# Mutational analysis of a nanobody designed against a PTS glucose transporter subunit

The target was the PTS glucose transporter subunit IIABC from Erysipelotrichales.

Target sequence (possibly a single domain): MDFKVNTRVKEVGSDAIGFVKENMILFFGDMAPEDLRQYCFILNSHELYEEIQSGDLLSIDGYVYTIEEVGSVANENFKNLGHITLHFQYDESEILGGSIYLKEPLTHELHKDSIIAVKSASMQDKS

Starting nanobody (numbered sequentially along the chain): QVQLQESGGGLVQPGGSLRLSCAASGTGSRIFFMGWYRQAPGKERELVASIFGESRIKYAESVEGRFTISRDNVKNTLYLQMNSLKPEDTAMYYCRDYDTLSWGQGTQVTVSS

The two are predicted to dock like this:
Amino acid sequence: MDFKVNTRVKEVGSDAIGFVKENMILFFGDMAPEDLRQYCFILNSHELYEEIQSGDLLSIDGYVYTIEEVGSVANENFKNLGHITLHFQYDESEILGGSIYLKEPLTHELHKDSIIAVKSASMQDKS
Amino acid sequence: QVQLQESGGGLVQPGGSLRLSCAASGTGSRIFFMGWYRQAPGKERELVASIFGESRIKYAESVEGRFTISRDNVKNTLYLQMNSLKPEDTAMYYCRDYDTLSWGQGTQVTVSS
């Protein structure tokens, strides 16, 4: 099985849901500083088994989204800190360096224990 | 890579004013998720003010009513207007991009009679 990311939400910051209304989700690992933690969905792990690329599929609780653009430091920040920003229903030409942009709108609510996964769209069993 | 450069610090008397600037440059830089922090000698770096997106502004209680955070998207520059300065505001001031987690180099503010 070749997940690039397979993790879950450990904690929901007190202001994190406010960004969901703006089509954004902020993630951070459990080391998140207090001044940022409140804005984030805190992940229980942030293993990055392979770099996230345009064309990959992101799933949240089984709902699937297509990754269109990946910011220049998004993989590094996720690997090191679990920090990454998701932007849904992407239609802009400019992107933020720590962010990933998704084609589809966000259509459900995230919660504690939501499952977050990333896989290649063309992933094959290599075993 | 985002690069942040603060300016506008200096020596000022109590009750005075300063305006700090943080110019952002580099690939993927936009003034969108930003904050001003400060660090006095012997203390931890603390949040002073933040601006997230269009309208989410927060201030530390110690500066509310005296400091104003703002931005100019055309110049890609974040500002901190500091009025009614007190000796307790003496610190190195840093801007931070929350999206990339980048820090600026800092600008010194010293409030002394």

All structures and effects described here are computational predictions, and none has been examined by experiment.

1. The first variant introduced G28H in CDR1 and L101P in CDR3, and its modelled interaction was weaker than that of its parent, the starting design. L101 had rested against target F28 and H83, whereas proline reached only target L81. Binder position 28 remained marginal to the interface. A new salt bridge from binder R96 to target D35 apparently did not compensate for the lost packing, although the two mutations were not separated. Neither was kept.

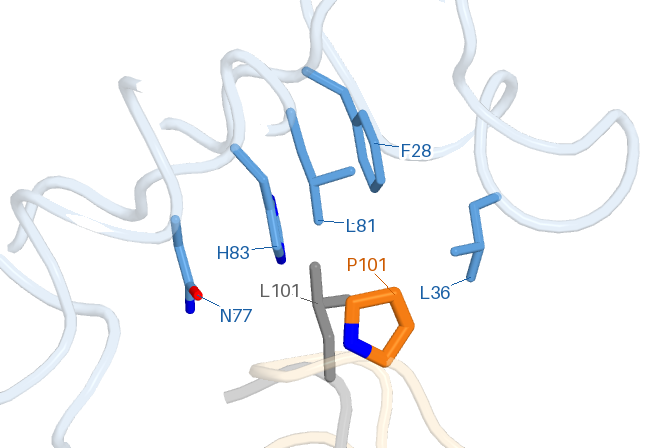
L101P near target F28, L81 and H83, with the old side chain in gray, the new one in orange and target residues in blue. Each close-up shows one of several predicted models, with close polar atoms joined by dashes; only those that persist from model to model count as bonds in the text.

2. R30W, in CDR1, was expected to hurt and was discarded. Arginine had formed a salt bridge with target E92 and lain against target L96. Tryptophan kept the latter contact and added one with target E94, but could not supply the charge pair. A positive side chain may suit this acidic stretch better than an aromatic ring.

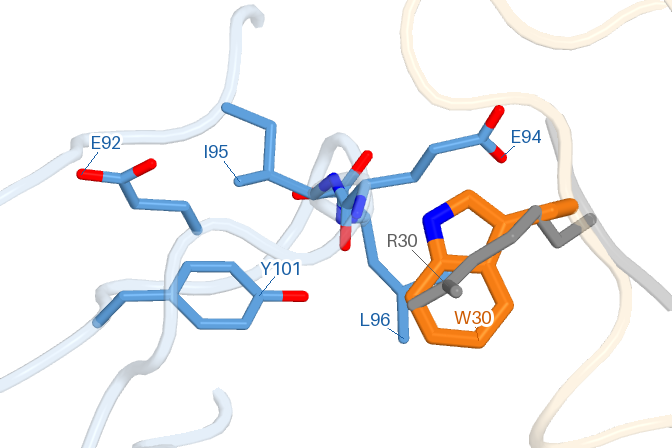
R30W beside target E92, E94 and L96.

3. With D99Y in CDR3, the modelled interaction became weaker, and the parent was retained. D99 had hydrogen bonded to target S99 and the backbone of target G97 and G98, and through its own backbone to target H83. Tyrosine exchanged this network for a hydrogen bond to target H87 and packing against target T85, H87 and L96, while binder L101 lost target F28. The ring was probably too large to sit against the glycine-containing loop.

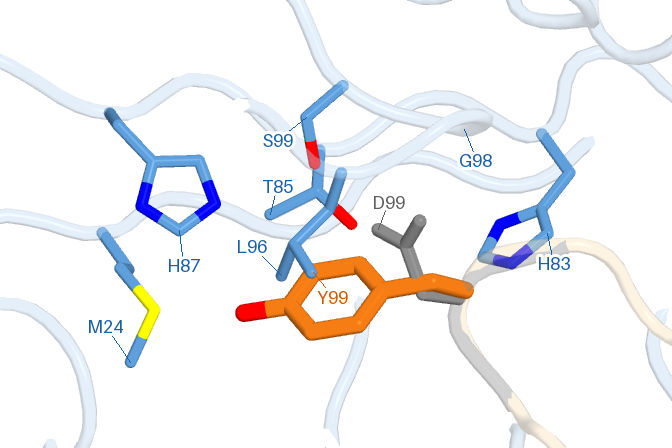
D99Y among target T85, H87, L96, G98 and S99.

4. D99N, at the same position, was expected to help, and this variant became the parent. Asparagine preserved the packing against target L96 and G98 and the hydrogen bonds to target S99 and the G98 backbone, though not those to target H83 and G97. Framework residue L47 also came into contact with target D35. An amide of nearly the same shape may serve this loop without the cost of burying a charge, although any such advantage could depend on the surrounding residues.

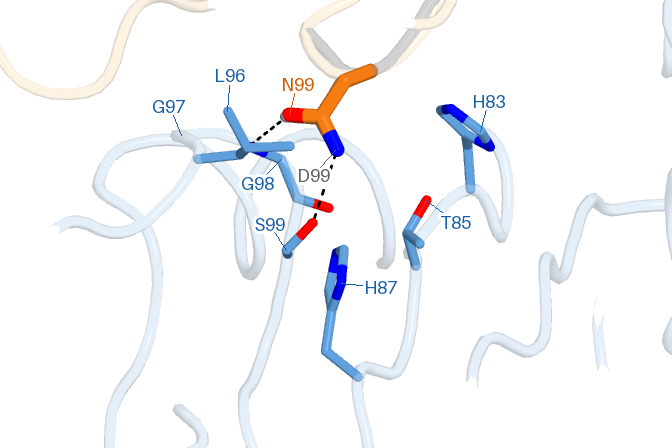
D99N against target H83, L96, G97, G98 and S99.

5. Combining N99S and T100V in CDR3 made the modelled interaction much weaker, and both were dropped. Serine lost the hydrogen bonds to target G98 and S99. Valine lost the contacts of T100 with target V73 and G97, along with its backbone hydrogen bond to target N77. The binder shifted, and its R56 no longer paired with target E22. These adjacent residues appeared to anchor CDR3, but their separate contributions were unresolved.

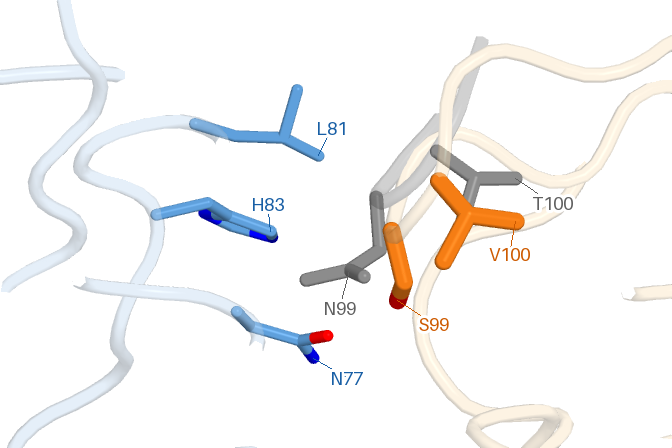
N99S and T100V near target N77, L81 and H83, with the old binder superimposed on the new pose.

6. F33Y, in CDR1, left the modelled interaction essentially unchanged and was not adopted. Phenylalanine had touched target F19, M24 and L26, of which tyrosine retained only M24. The absence of a penalty suggested that packing from this position contributed little.

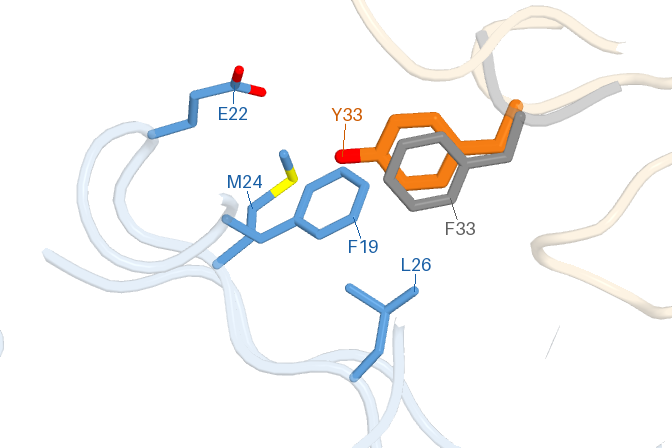
F33Y facing target F19, M24 and L26.

7. G28T in CDR1 and F52H in CDR2 were together expected neither to help nor to hurt, so the parent stood. Threonine gained a contact with target E94. Histidine stayed against target F19 and Y39 but, unlike F52, did not reach target L36. Either binder position 52 tolerated a more polar ring, or small gains and losses cancelled.

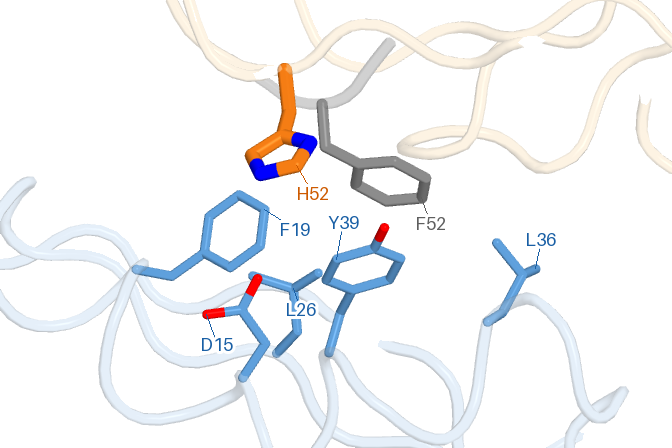
F52H beside target F19, L36 and Y39.

8. The CDR1 mutation F33M had no appreciable predicted effect and was set aside. Methionine only grazed target L26 and T85, giving up the ring's packing against target F19, M24 and L26, and binder L47 moved off target D35. This again implied that the contacts of F33 were dispensable.

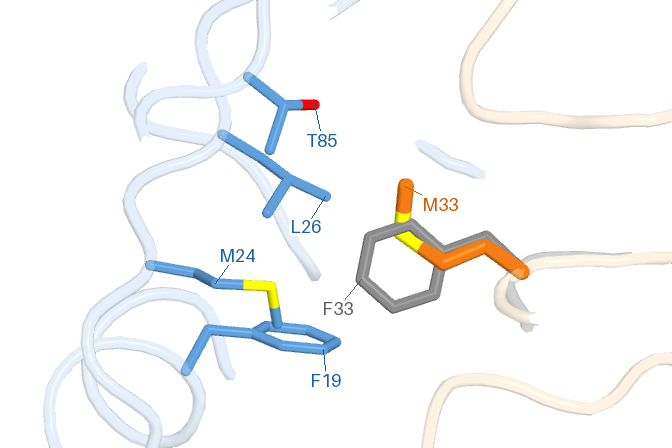
F33M with target F19, M24, L26 and T85.

9. For R56H in CDR2 with Y98W in CDR3, the modelled interaction stayed about the same, and neither was carried forward. Histidine remained against target F19 but lost arginine's salt bridge to target E22 and hydrogen bond to the target G18 backbone. Tryptophan kept tyrosine's contact with target L36 and backbone hydrogen bond to target H83, and also reached target Y39. The added packing may have offset the polar losses, or neither may have mattered much.

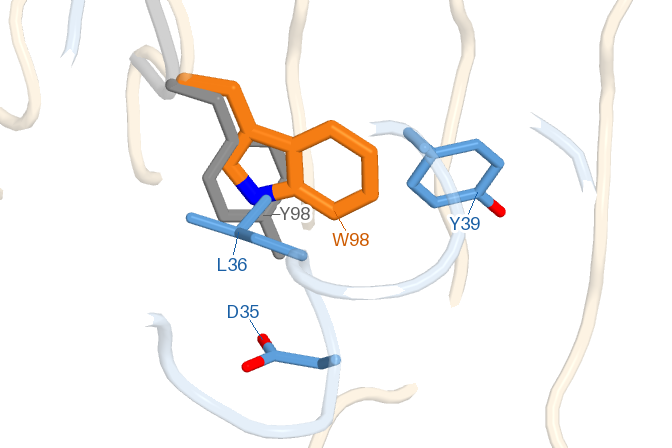
Y98W next to target D35, L36 and Y39.

10. F32W in CDR1 and L101V in CDR3 weakened the modelled interaction and were rejected. Binder position 32 traded target M24 for L96, while the shorter valine kept target H83 and touched L81 instead of F28. As in variant 1, losing the reach to target F28 accompanied a poorer result, though the partner mutation could again have contributed.

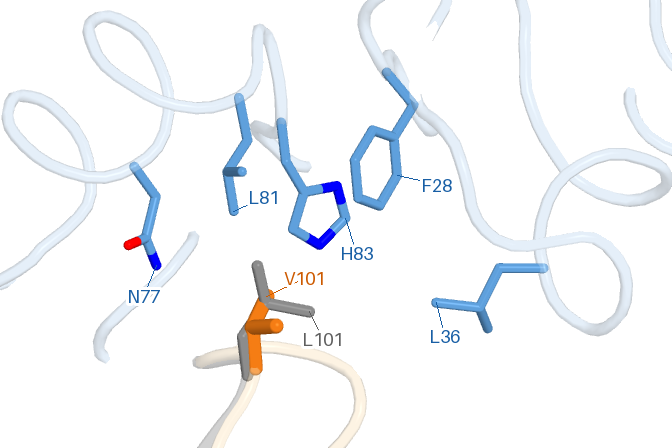
L101V near target F28, L81 and H83.

11. F52Y, in CDR2, was predicted to be neutral and was not retained. Tyrosine lay against target F19 and Y39, as phenylalanine had, but lost target L36. Its hydroxyl found no hydrogen-bonding partner on the target, which may explain the lack of benefit.

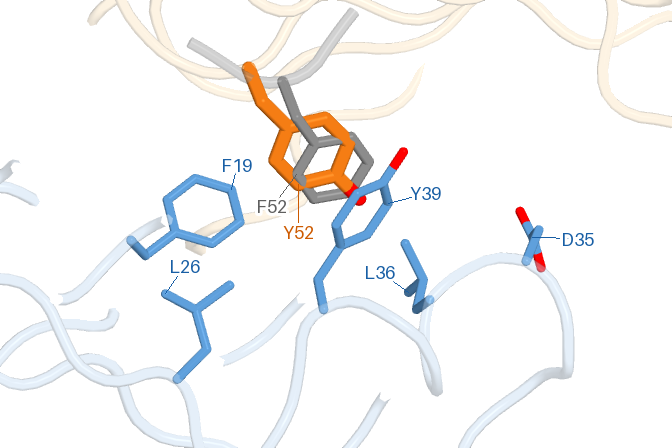
F52Y alongside target F19, L36 and Y39.

12. With Y98I and L101M, both in CDR3, the modelled interaction grew stronger, giving a new parent. Isoleucine preserved the contact with target L36 and the backbone hydrogen bond to target H83, so neither required a ring. Methionine retained target F28 and H83 and added target L36 and L81, while binder F32 regained target L96. The long, flexible methionine plausibly filled this hydrophobic patch more completely, but the gain could be assigned only to the pair.

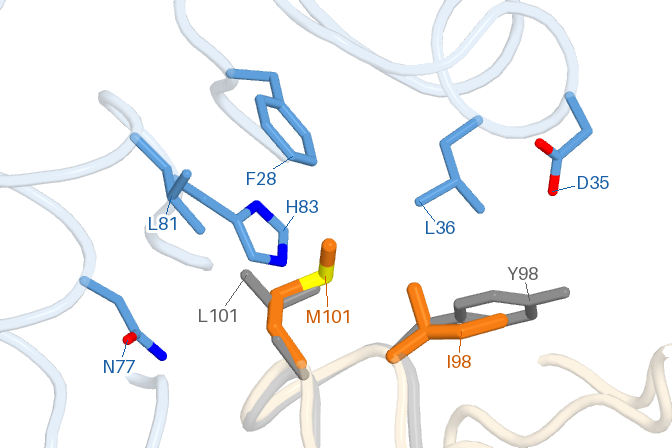
Y98I and L101M among target F28, L36, L81 and H83.

13. T27I in CDR1 and R96Y in CDR3 were expected to hurt considerably and were discarded. T27 had only brushed target S72, and R96 target L36; neither replacement made a persistent contact. Binder M101 lost its packing against target L36, but the contacts did not account for so large an effect.

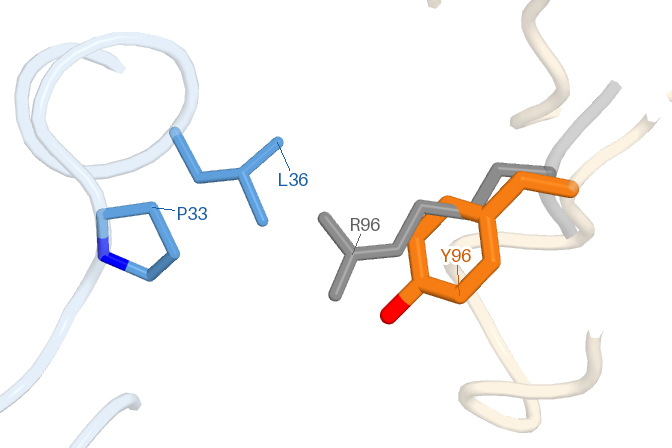
R96Y with target P33 and L36.

14. F33S in CDR1 and F52I in CDR2 were expected to help, and both passed into the parent. Serine gave up the contacts of F33 with target F19, M24, L26 and T85, while isoleucine maintained those of F52 with target F19 and Y39. Binder E54 now lay against target E22 and hydrogen bonded to it through its own backbone, although binder K58 lost its bond to target Q38. Removing bulk may have let CDR2 settle more favorably, an effect not attributable to either mutation alone.

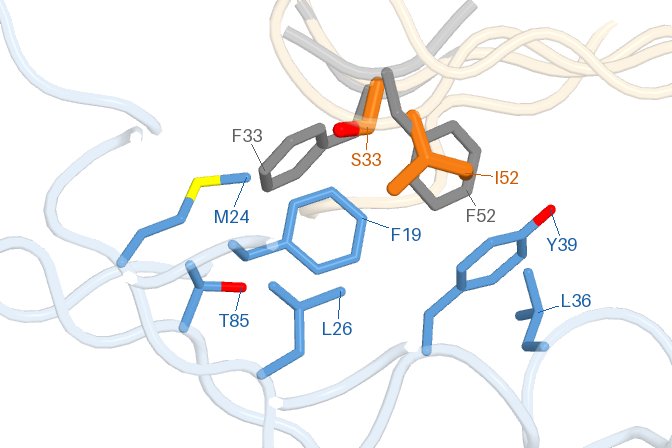
F33S and F52I opposite target F19, M24, L26 and Y39.

15. The CDR2 mutation G53H made the modelled interaction far weaker and was not kept. Glycine had made only glancing contact with target F19, E22 and M24. Histidine pressed against target F19 and L26, but the binder was repositioned and its E54 lost contact with target E22, including the hydrogen bond. The close approach of CDR2 probably depended on the small size or backbone freedom of glycine.

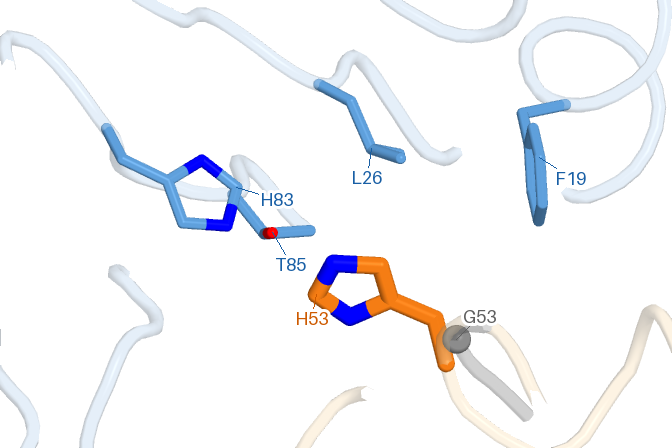
G53H near target F19 and L26, with the old binder superimposed on the new pose.

16. E54L and R56N, both in CDR2, produced little change in the modelled interaction, and the parent was retained. Leucine kept the backbone hydrogen bond and packing with target E22 while removing the close approach of two negative charges. Asparagine still touched target F19 but lost arginine's packing and hydrogen bond at target G18. Relief of repulsion may have balanced that loss.

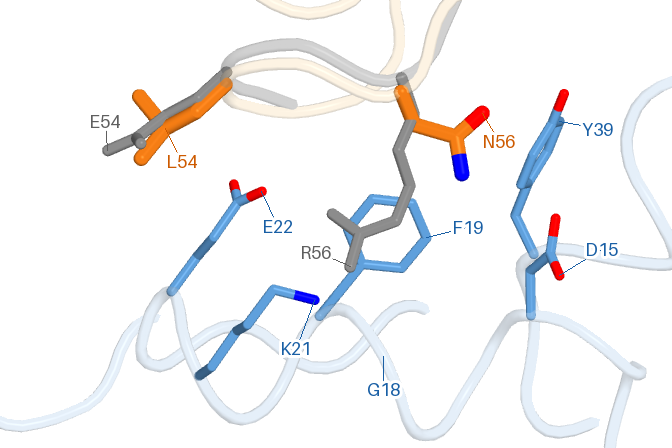
E54L and R56N beside target G18, F19 and E22.

17. S50Y, in CDR2, was expected to hurt and was dropped. Serine had scarcely reached target Y39, whereas tyrosine packed against target D35, L36 and Y39 and hydrogen bonded to Y39 and the D35 backbone. These added contacts did not explain the outcome; crowding or partial burial of the acidic target D35 was a possible cost.

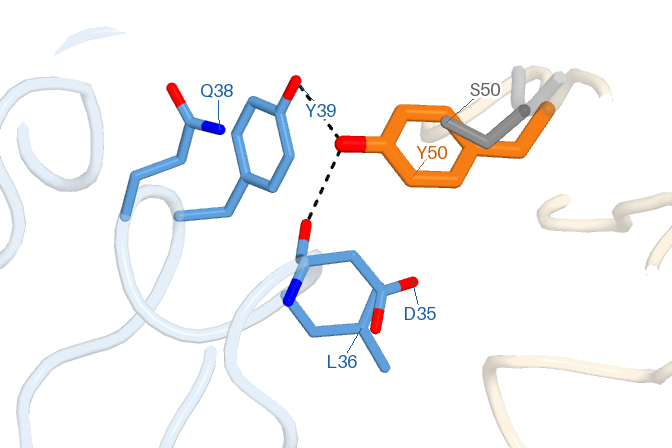
S50Y against target D35, L36 and Y39.

18. With R56K in CDR2, the modelled interaction was comparable to that of the parent, which stayed in place. Lysine lost the contacts with target G18, kept target F19, reached target Y39 and formed a salt bridge with target D15. One polar partner seemed to substitute for another.

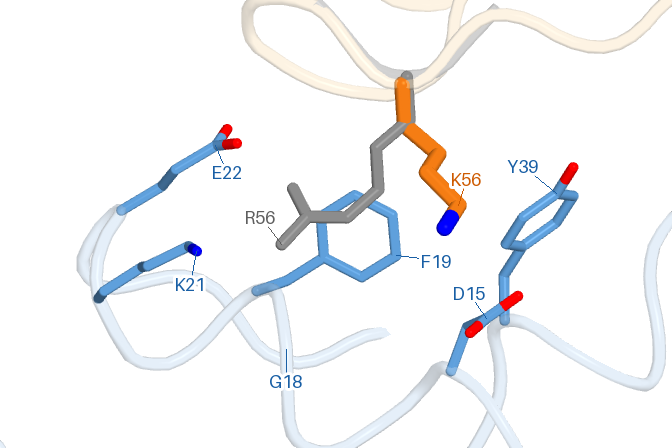
R56K near target D15, G18, F19 and Y39.

19. N99D and M101L, which restored two starting residues in CDR3, were together expected to make little difference and were not adopted. Aspartate recovered the hydrogen bonds to target H83 and the target G97 backbone, while leucine kept target F28 and H83 but lost L36 and L81. These changes may have offset one another, and the result suggested that any advantage of N99 and M101 depended on the rest of the binder.

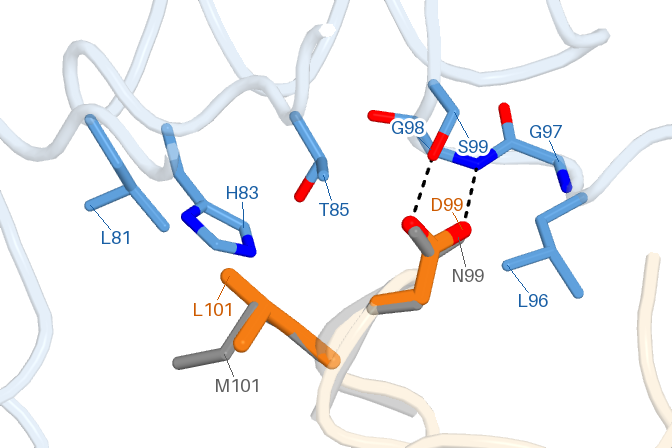
N99D and M101L with target L81, H83, G97, G98 and S99.

The best design was variant 14, which carried F33S, F52I, Y98I, D99N and L101M. Its modelled interaction was far stronger than that of the starting nanobody, and its interface was predicted with confidence.

Final sequence: QVQLQESGGGLVQPGGSLRLSCAASGTGSRIFSMGWYRQAPGKERELVASIIGESRIKYAESVEGRFTISRDNVKNTLYLQMNSLKPEDTAMYYCRDINTMSWGQGTQVTVSS

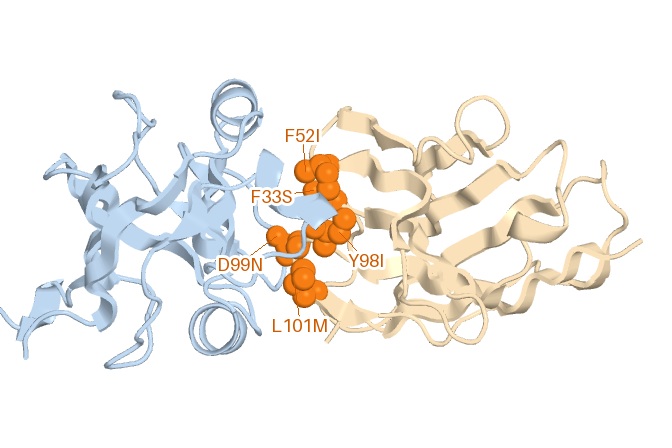
The final complex, with the target in pale blue, the binder in pale orange and side chains that differ from the start as orange spheres.

Taken together, the predictions favor a binder anchored through CDR3. Binder position 99 suits a compact polar side chain, asparagine or aspartate, that can hydrogen bond to target G98 and S99, with the neighboring T100 against target V73 and G97. Position 101 suits a hydrophobic residue long enough to reach target F28, either methionine or leucine. Position 98 accepts isoleucine or an aromatic residue against target L36, with its backbone bonded to target H83.

Around this anchor, the models favor binder R30 and F32 near target L96, framework Y37 and L47 against target D35, and a compact surface facing target F19, E22 and Y39. That surface was best supplied by S33 with I52, alongside G53 and a backbone hydrogen bond from position 54. The side chains at binder positions 54 and 56 appeared more interchangeable.

The predictions argue against bulky rings at binder positions 30, 50, 53 and 99. They also disfavor N99S with T100V, T27I with R96Y, and proline or valine at position 101, although each of these was examined only in a double mutant. On this target, adding contacts did not reliably strengthen the modelled interaction, and preserving the fit of the binder's loops appeared to matter more.